Substitutions in an antibody Fv against a DUF493 domain-containing protein

The target, a DUF493 domain-containing protein from Desulfovibrionaceae (or one domain of it): MLTDQALESLRKKLEECHEWPCRYMFKFIVPQEQSHQLCAVLDMMPACERASSSGKYVSITIEEKMSSPDEVVMIYQKASTVPGVLAL

The starting Fv: VH: EVQLQESGTELVKPGASVKISCKASGYTFTSYYMHWVKQRPEQGLEWIGYINPKNGETKYNEKFKVKATLTADQSSSTAYMQLNSLTSEDSAVYFCKRGDYGLNSDKYWGQGTTLTVSS VL: DIELTQSPSSLSASLGGKVTITCKASQDIKNLLGWYQHKPGKGPRLLIHYTNYLQPGIPSRFRGSGSGRDYSFSISNLEGGDIATYYCLQTLSDYTFGGGTKLEIK

Predicted starting complex, target first:
């Protein structure tokens, strides 16, 4: 879960350290029952899924070509609509 | 270059079934969802569902859950949609569409398959 | 089941003008709303997603706004190439298209 302040800091970092487009790796922690919702909201398939030892959470890694820092920020904003999602 | 090549126009009788194909090339077939969309001139666009071509899992619009069956063949990089118990309501253009985080519109759609159901 | 009510169903406007299309959802869709352009003989093209995020290469004369249940889409400085049918799409739960708006330019 990223705040607006954290998203602005991330946007600035991406602008400083990038050539766009570039491949970006998203990592999310999501309750197991919400993992399909996250993938559907983002319209993205995970590159990697890993369940927690308890099975309550799933770690989801998504790699995709991003056009700009704003697009990366927008993906985080979409993900935040899914209950219990944490961005790493 | 990403390409989605759909099967050609189909003319079928009411009550029959049809299987529409969508052959993918230019990308890793198992890395992206494949969506299907129905288009009728007066009724617009309707989302039918998608398939995960890596593991075969599907999600359907409830309206199409009985009508449509989505499958995928990894060896041929081809997605399929079977439509059952055809009626005139099923006459439409059907598109396959590769999933994308932010979708480039024209590059990730098939050309459309026109299905005509007539007695 | 989330329904989208798109208005109007058709529009006629002049070159260089501006049009606005609205889309009302049956429930709060948390800004998970996109706008598609569809021209005959081509696949639909995503213009905007997440309410107001323009896809790369889409000119800024296309704009989206809204929140909750109420969303709008506008095209300024209309060009002949904008003749198309436009659809809103919600992605919160399943995918639902609006009924479409056919744009004519005279």
């Amino acid at each position: 879960m990223l705040t607006d302040q954290a998203l602005e800091s991330l946007r600035k970092k991406l602008e400083e350290c990038h050539e766009w487009p570039c491949r970006y790796m998203f990592k999310f922690i999501v309750p197991q029952e919400q993992s399909h919702q996250l993938c559907a909201v983002l319209d993205m398939m995970p590159a990697c899924e890993r369940a927690s030892s308890s099975g309550k959470y799933v770690s989801i890694t998504i790699e995709e070509k991003m056009s700009s820092p704003d697009e990366v920020v927008m993906i985080y904003q979409k993900a935040s609509t899914v209950p219990g999602v944490l961005a790493l | 270059e990403v390409q989605l090549q759909e099967s050609g126009t189909e003319l079928v009788k009411p009550g029959a079934s049809v299987k529409i194909s969508c052959k993918a090339s230019g990308y890793t077939f198992t890395s992206y969802y494949m969506h299907w969309v129905k288009q009728r001139p007066e009724q617009g666009l309707e989302w039918i569902g998608y398939i995960n071509p890596k593991n075969g899992e599907t999600k359907y619009n409830e309206k199409f859950k009985v009508k449509a069956t989505l499958t995928a063949d990894q060896s041929s990089s081809t997605a399929y949609m079977q439509l059952n118990s055809l009626t005139s309501e099923d006459s439409a253009v059907y598109f396959c569409k590769r999933g994308d985080y932010g979708l480039n519109s024209d590059k990730y759609w098939g050309q459309g398959t026109t299905l005509t159901v007539s007695s | 089941d989330i329904e989208l009510t798109q208005s109007p169903s058709s529009l006629s406007a002049s070159l260089g003008g501006k049009v606005t299309i609205t889309c009302k959802a049956s429930q709060d869709i948390k800004n998970l709303l996109g706008w598609y352009q569809h021209k005959p003989g081509k696949g639909p093209r995503l213009l905007i997603h997440y309410t107001n995020y323009l896809q790369p290469g889409i000119p800024s004369r296309f704009r989206g706004s809204g929140s909750g249940r109420d969303y709008s889409f506008s095209i300024s400085n209309l060009e002949g190439g904008d003749i198309a049918t436009y659809y809103c799409l919600q992605t919160l739960s399943d995918y639902t298209f609006g009924g479409g708006t056919k744009l004519e330019i005279k």

The site comprised two helical stretches of the target, H36 to L42 and D70 to T81, along with the D43 to P46 loop, strand residue E64 and loop residues S67 and S68. Numbering runs sequentially along each chain and follows no antibody scheme. All structures and outcomes here were computed, and no affinity was measured. Each candidate was built on, and compared with, the best design so far, called the template.

The first candidate combined heavy-chain Y32L and light-chain Y53E, and was predicted to bind worse than the template. Heavy-chain Y32 had hydrogen-bonded to target E64, whereas leucine only touched target M44. Light-chain Y53 had hydrogen-bonded to target S68 and rested against D70, E71 and M74. Glutamate kept only D70, bringing like charges together, and the pose shifted. Either substitution could have been responsible.

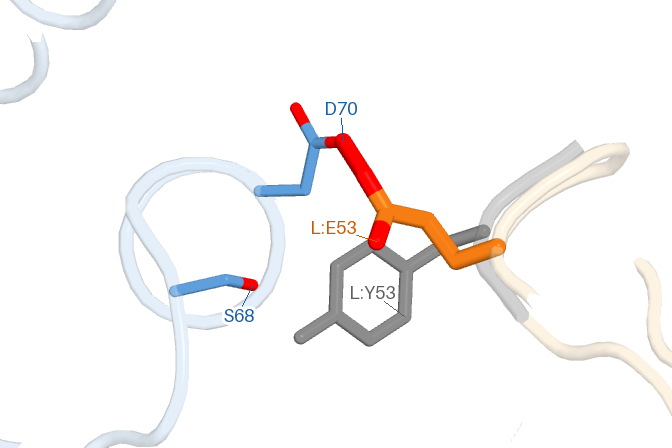
Light-chain Y53E near target S68 and D70, with the old binder overlaid on the new pose, the old side chain gray, the new one orange and target residues blue. Here and below, any dashes link polar atoms that lie close in one sampled model; some don't hold up in repeat predictions, and the text doesn't count them.

Heavy-chain G102Q was evaluated next, and the prediction was favorable. Glycine in CDR-H3 had only grazed target E71, while glutamine settled against it. The added contact from a longer, uncharged polar side chain probably explained the gain. This became the template.

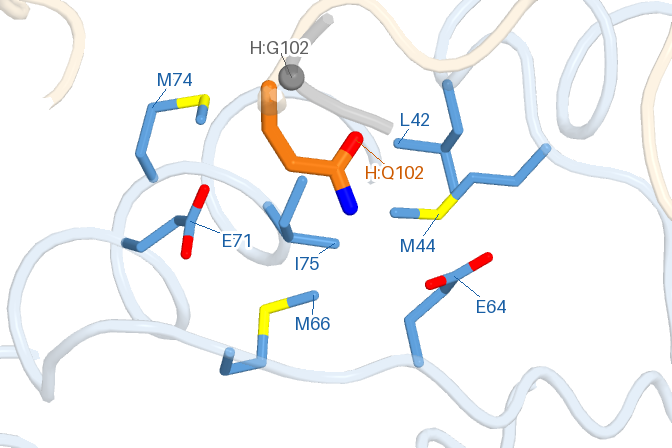
Heavy-chain G102Q with target E71, M74, I75 and nearby residues.

Heavy-chain G99R made the binder more potent in the model. Glycine had hardly reached target D43, but arginine lay along D43 and M44 and formed a salt bridge with E64. A long, positive side chain seemed well suited to this acidic patch, even though heavy-chain D100 lost its backbone hydrogen bond to target D43. G99R was carried forward.

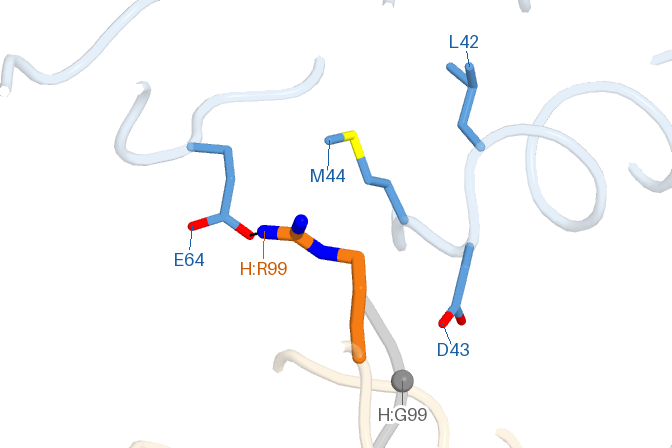
Heavy-chain G99R with target L42, D43, M44 and E64.

Heavy-chain Y33L was worth a look, because it impaired predicted binding. The CDR-H1 tyrosine had covered target C39, D43, M44 and M45, and leucine reached only M45. Heavy-chain Y32 also lost hold of target E64. Leucine apparently could not replace the ring's broad surface.

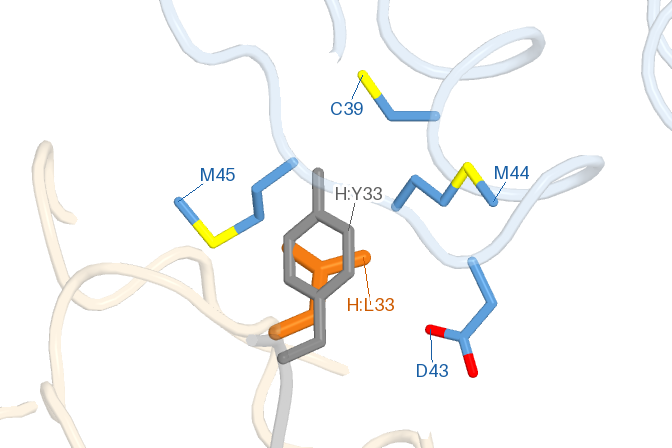
Heavy-chain Y33L with target C39, D43, M44 and M45.

The candidate carrying light-chain Y53F showed essentially no change in predicted affinity. Phenylalanine gave up the hydrogen bond to target S68 but stayed against D70, E71 and M74, suggesting that the hydroxyl contributed little. The template kept its tyrosine.

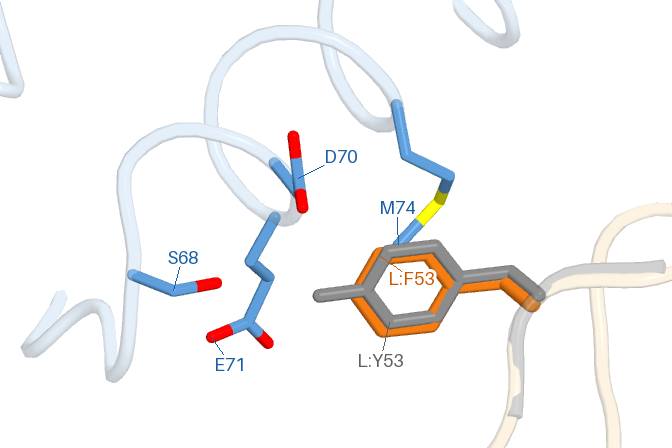
Light-chain Y53F with target S68, D70, E71 and M74.

Heavy-chain N52G was expected to bind about the same as the template. Removing this CDR-H2 side chain left only a faint contact with target M45, while heavy-chain E57 gained a hydrogen bond to target H36. The old contact was perhaps minor, or offset by the new one. N52G was not kept.

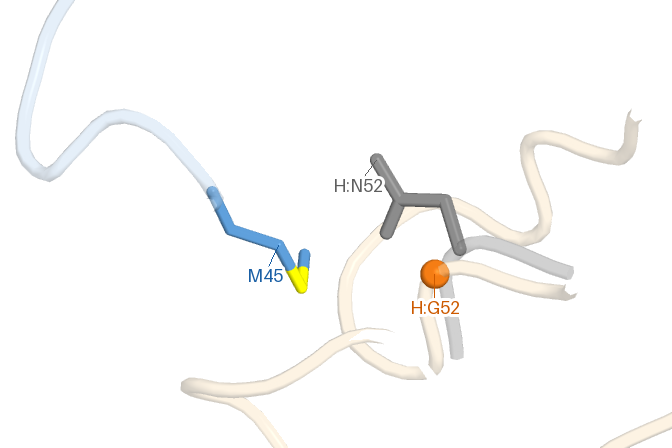
Heavy-chain N52G beside target M45.

Together, heavy-chain Y50H and light-chain Y50V made the binder far inferior to the template in predicted binding. The heavy-chain tyrosine had brushed target A40, and histidine found no lasting contact. On the light chain, valine still met target M74, Q77 and K78, as tyrosine had. However, the pose shifted, and light-chain Y53 came away from target D70 and E71. One or both rings may have helped seat the Fv, but the pairing hid which.

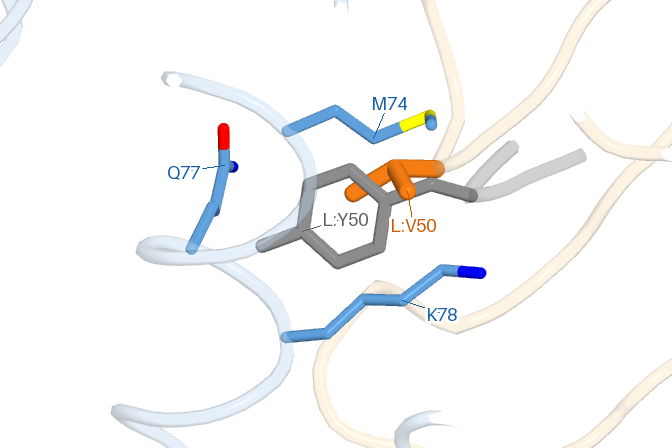
Light-chain Y50V with target M74, Q77 and K78.

For light-chain L92G, the computed call was neutral. Leucine and glycine alike only skimmed target Q37 and V41, so this CDR-L3 side chain seemed to add little. The template stayed as it was.

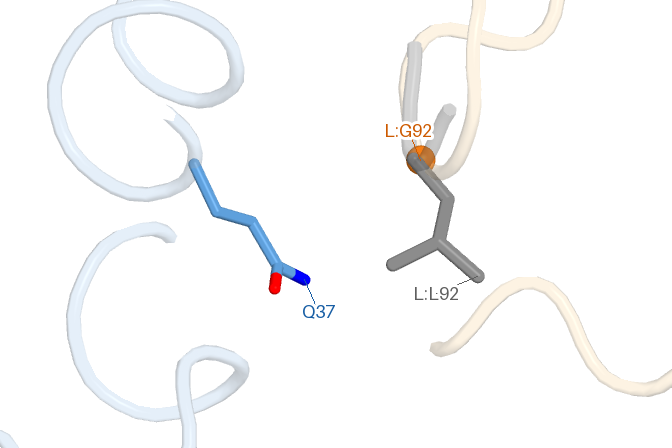
Light-chain L92G beside target Q37.

Heavy-chain Y33I rendered the modelled binder far less potent. Like leucine, isoleucine kept target M45 and lost C39, D43 and M44. A new contact between heavy-chain K54 and target M45 did not make up for it. Both aliphatic replacements thus suggested that the position needed tyrosine's reach and flat face.

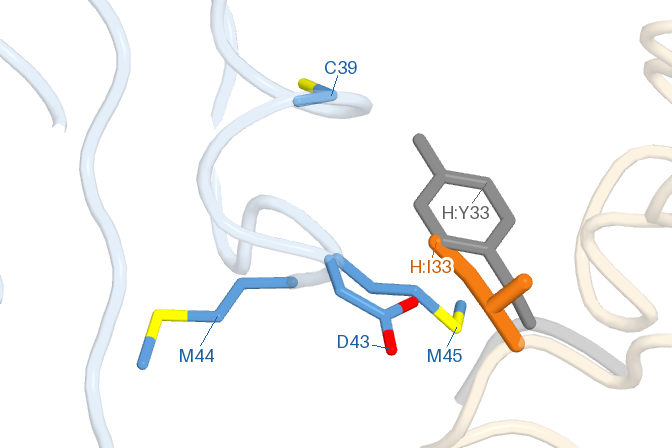
Heavy-chain Y33I with target C39, D43, M44 and M45.

Heavy-chain L103E with light-chain Y53F was worth a look, as the pair improved predicted binding. Neither leucine nor glutamate at heavy-chain 103 made a persistent target contact, and light-chain F53 again dropped the bond to target S68 while keeping the ring contacts. Heavy-chain R99 gained hydrogen bonds to the backbone of target L42 and D43. Since Y53F alone had been neutral, L103E was the likelier cause, perhaps by adjusting CDR-H3. Both substitutions entered the template.

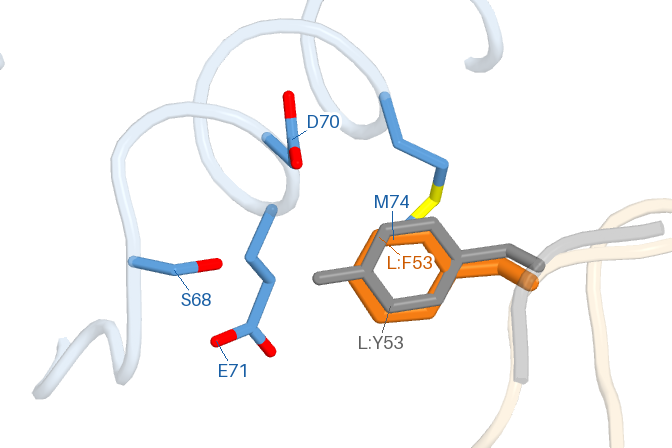
Light-chain Y53F, made alongside heavy-chain L103E, with target S68, D70, E71 and M74.

With light-chain L92F, computed affinity was about unchanged. Leucine and phenylalanine both hydrogen-bonded to target Q37 through their backbone, which needs no particular side chain. That fitted the earlier tolerance of glycine, and leucine stayed.

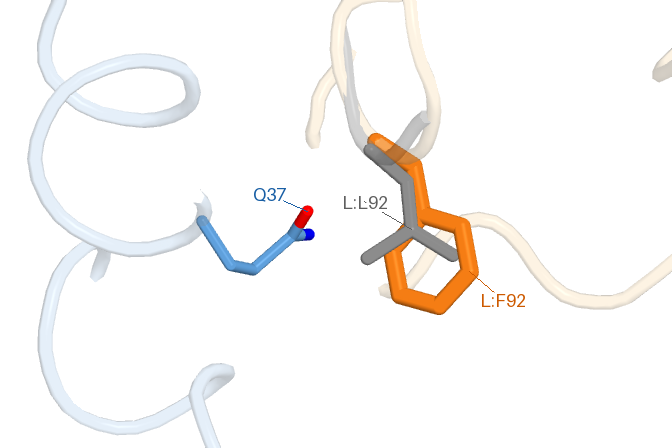
Light-chain L92F beside target Q37.

Light-chain Y50F probably bound the same as the template, going by the prediction. Phenylalanine preserved the contacts with target M74, Q77 and K78, so the hydroxyl looked dispensable. The substitution was not adopted.

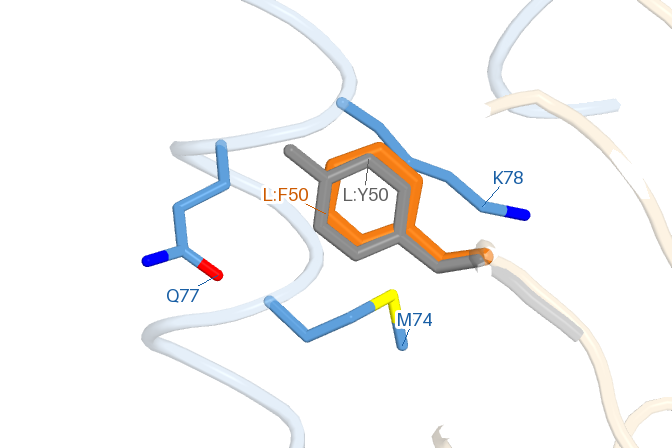
Light-chain Y50F with target M74, Q77 and K78.

The reversion light-chain F53Y left predicted binding on par with the template. It restored the hydrogen bond to target S68 to no evident benefit, which strengthened the case that heavy-chain L103E had supplied the earlier gain. F53 remained.

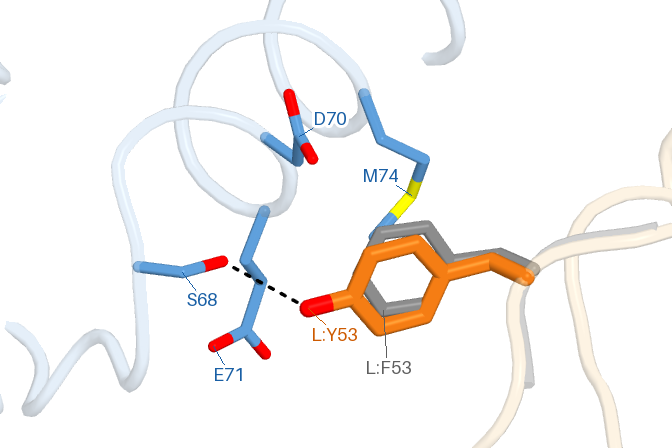
Light-chain F53Y with target S68, D70, E71 and M74.

Light-chain H49Y was evaluated, and the prediction was strongly unfavorable. This framework histidine had touched target M74 and hydrogen-bonded to K78, and tyrosine kept only M74. Light-chain F53 also lost target E71, and heavy-chain R99 lost its bond to the target L42 backbone. A neutral histidine can accept a hydrogen bond from lysine, and the larger ring probably missed that geometry while disturbing the fit.

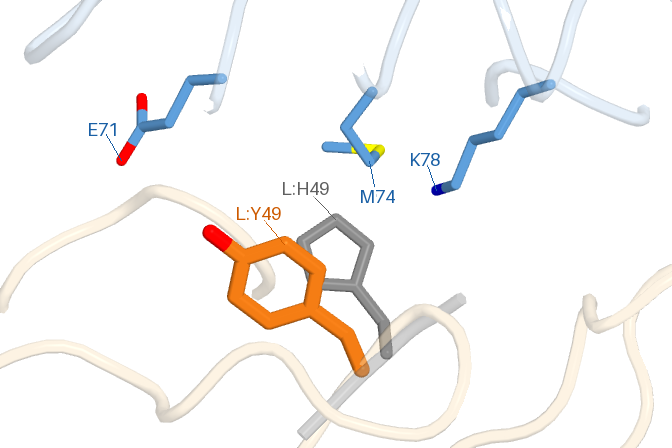
Light-chain H49Y with target E71, M74 and K78.

Heavy-chain H35N made the binder much less potent in the model. Histidine had leaned on target D43 and hydrogen-bonded to it, whereas asparagine, probably too short, held no stable contact. Heavy-chain R99 picked up a salt bridge with target D43, but heavy-chain Y32 lost target E64. The rearrangement evidently did not replace what histidine had provided.

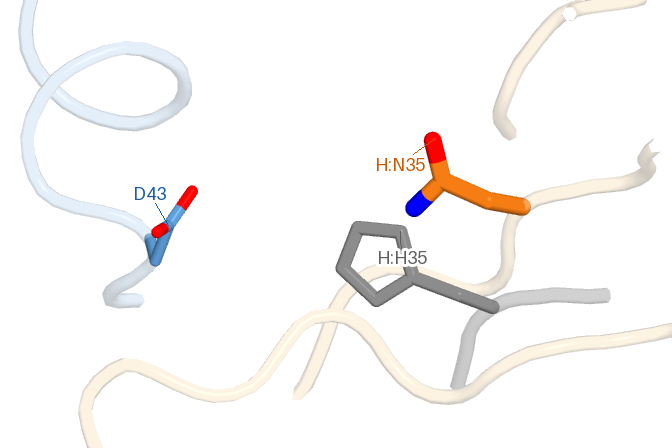
Heavy-chain H35N beside target D43.

Heavy-chain S31R with heavy-chain R99Q was worth a look, because the pair severely impaired predicted binding. Position 31 only grazed target M45 with either residue. Q99 still lay against target D43 and M44 and bonded to the D43 backbone, but lost the E64 salt bridge and the L42 backbone bond. Losing the arginine's charge was a plausible cause, though S31R could not be ruled out.

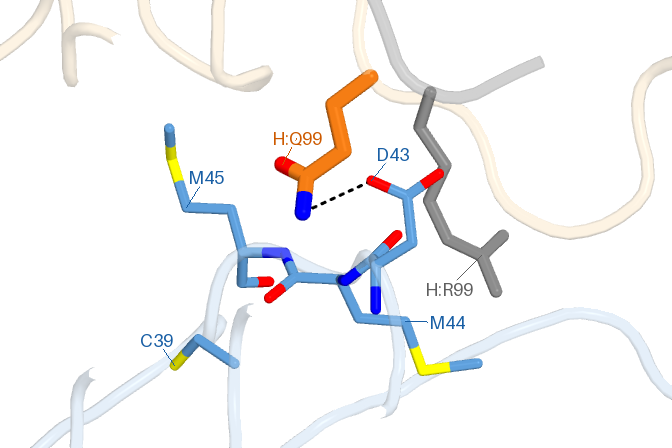
Heavy-chain R99Q with target C39, D43, M44 and M45, the old binder overlaid on the new pose.

The candidate carrying heavy-chain R99E showed a large loss of predicted affinity. The salt bridge and the hydrogen bonds to the target backbone disappeared, and glutamate put a negative charge near target D43 and E64. Heavy-chain D100 also ended up close to target D43. Along with the glycine and glutamine variants, this pointed to a preference for positive charge here.

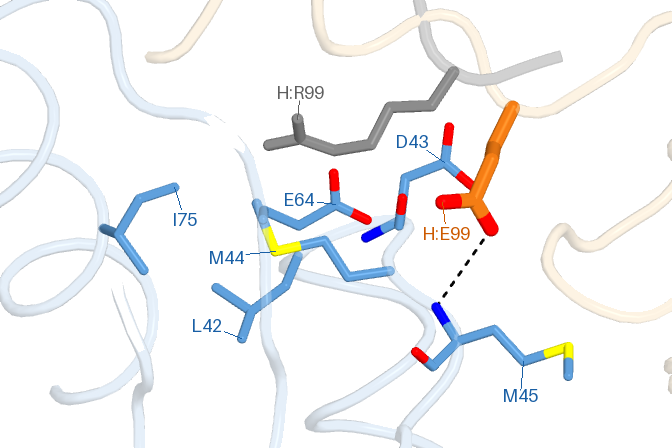
Heavy-chain R99E with target D43, M44, E64 and nearby residues.

Light-chain F53L was expected to bind worse than the template. Leucine kept target M74 but lost D70 and E71, and light-chain H49 lost its hydrogen bond to target K78. Since tyrosine and phenylalanine had been interchangeable, the ring itself seemed to be what mattered.

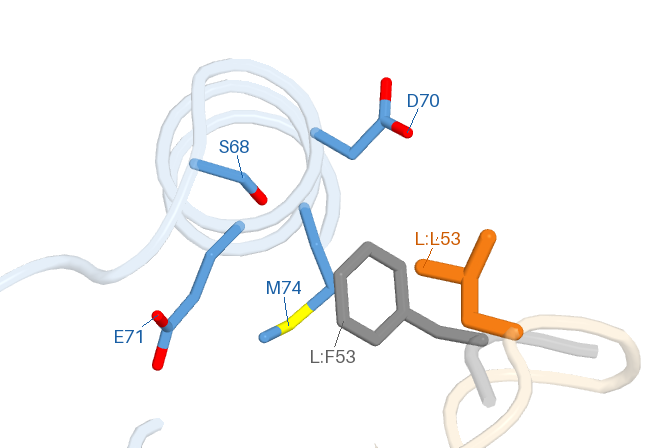
Light-chain F53L with target S68, D70, E71 and M74.

The best design overall carried heavy-chain G99R, G102Q and L103E with light-chain Y53F. It was predicted to bind far better than the starting Fv, and its interface was modelled with confidence.

Its sequences: VH: EVQLQESGTELVKPGASVKISCKASGYTFTSYYMHWVKQRPEQGLEWIGYINPKNGETKYNEKFKVKATLTADQSSSTAYMQLNSLTSEDSAVYFCKRRDYQENSDKYWGQGTTLTVSS VL: DIELTQSPSSLSASLGGKVTITCKASQDIKNLLGWYQHKPGKGPRLLIHYTNFLQPGIPSRFRGSGSGRDYSFSISNLEGGDIATYYCLQTLSDYTFGGGTKLEIK

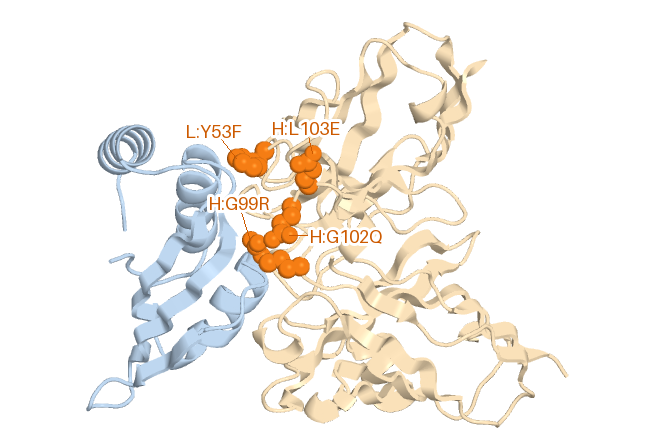
The final complex, with the target pale blue, the binder pale orange and side chains that differ from the start as orange spheres.

Around target D43, M44 and E64, the predictions favored arginine at heavy-chain 99, histidine at heavy-chain 35 and a tyrosine at heavy-chain 33 spanning C39 to M45. They also favored glutamine over glycine at heavy-chain 102, near target E71, and apparently glutamate at heavy-chain 103, which had no lasting contact of its own. Along the target helix from D70 to K78, they favored histidine at light-chain 49 and an aromatic ring at light-chain 53, with tyrosine and phenylalanine equally acceptable there and at light-chain 50. Light-chain 92 was permissive, and heavy-chain 52 tolerated glycine.

The predictions argued against placing negative charge beside target D43 and E64, and possibly D70. They also disfavored trading the rings at heavy-chain 33 or light-chain 53 for aliphatic side chains, and replacing either histidine with a residue that missed its hydrogen bond.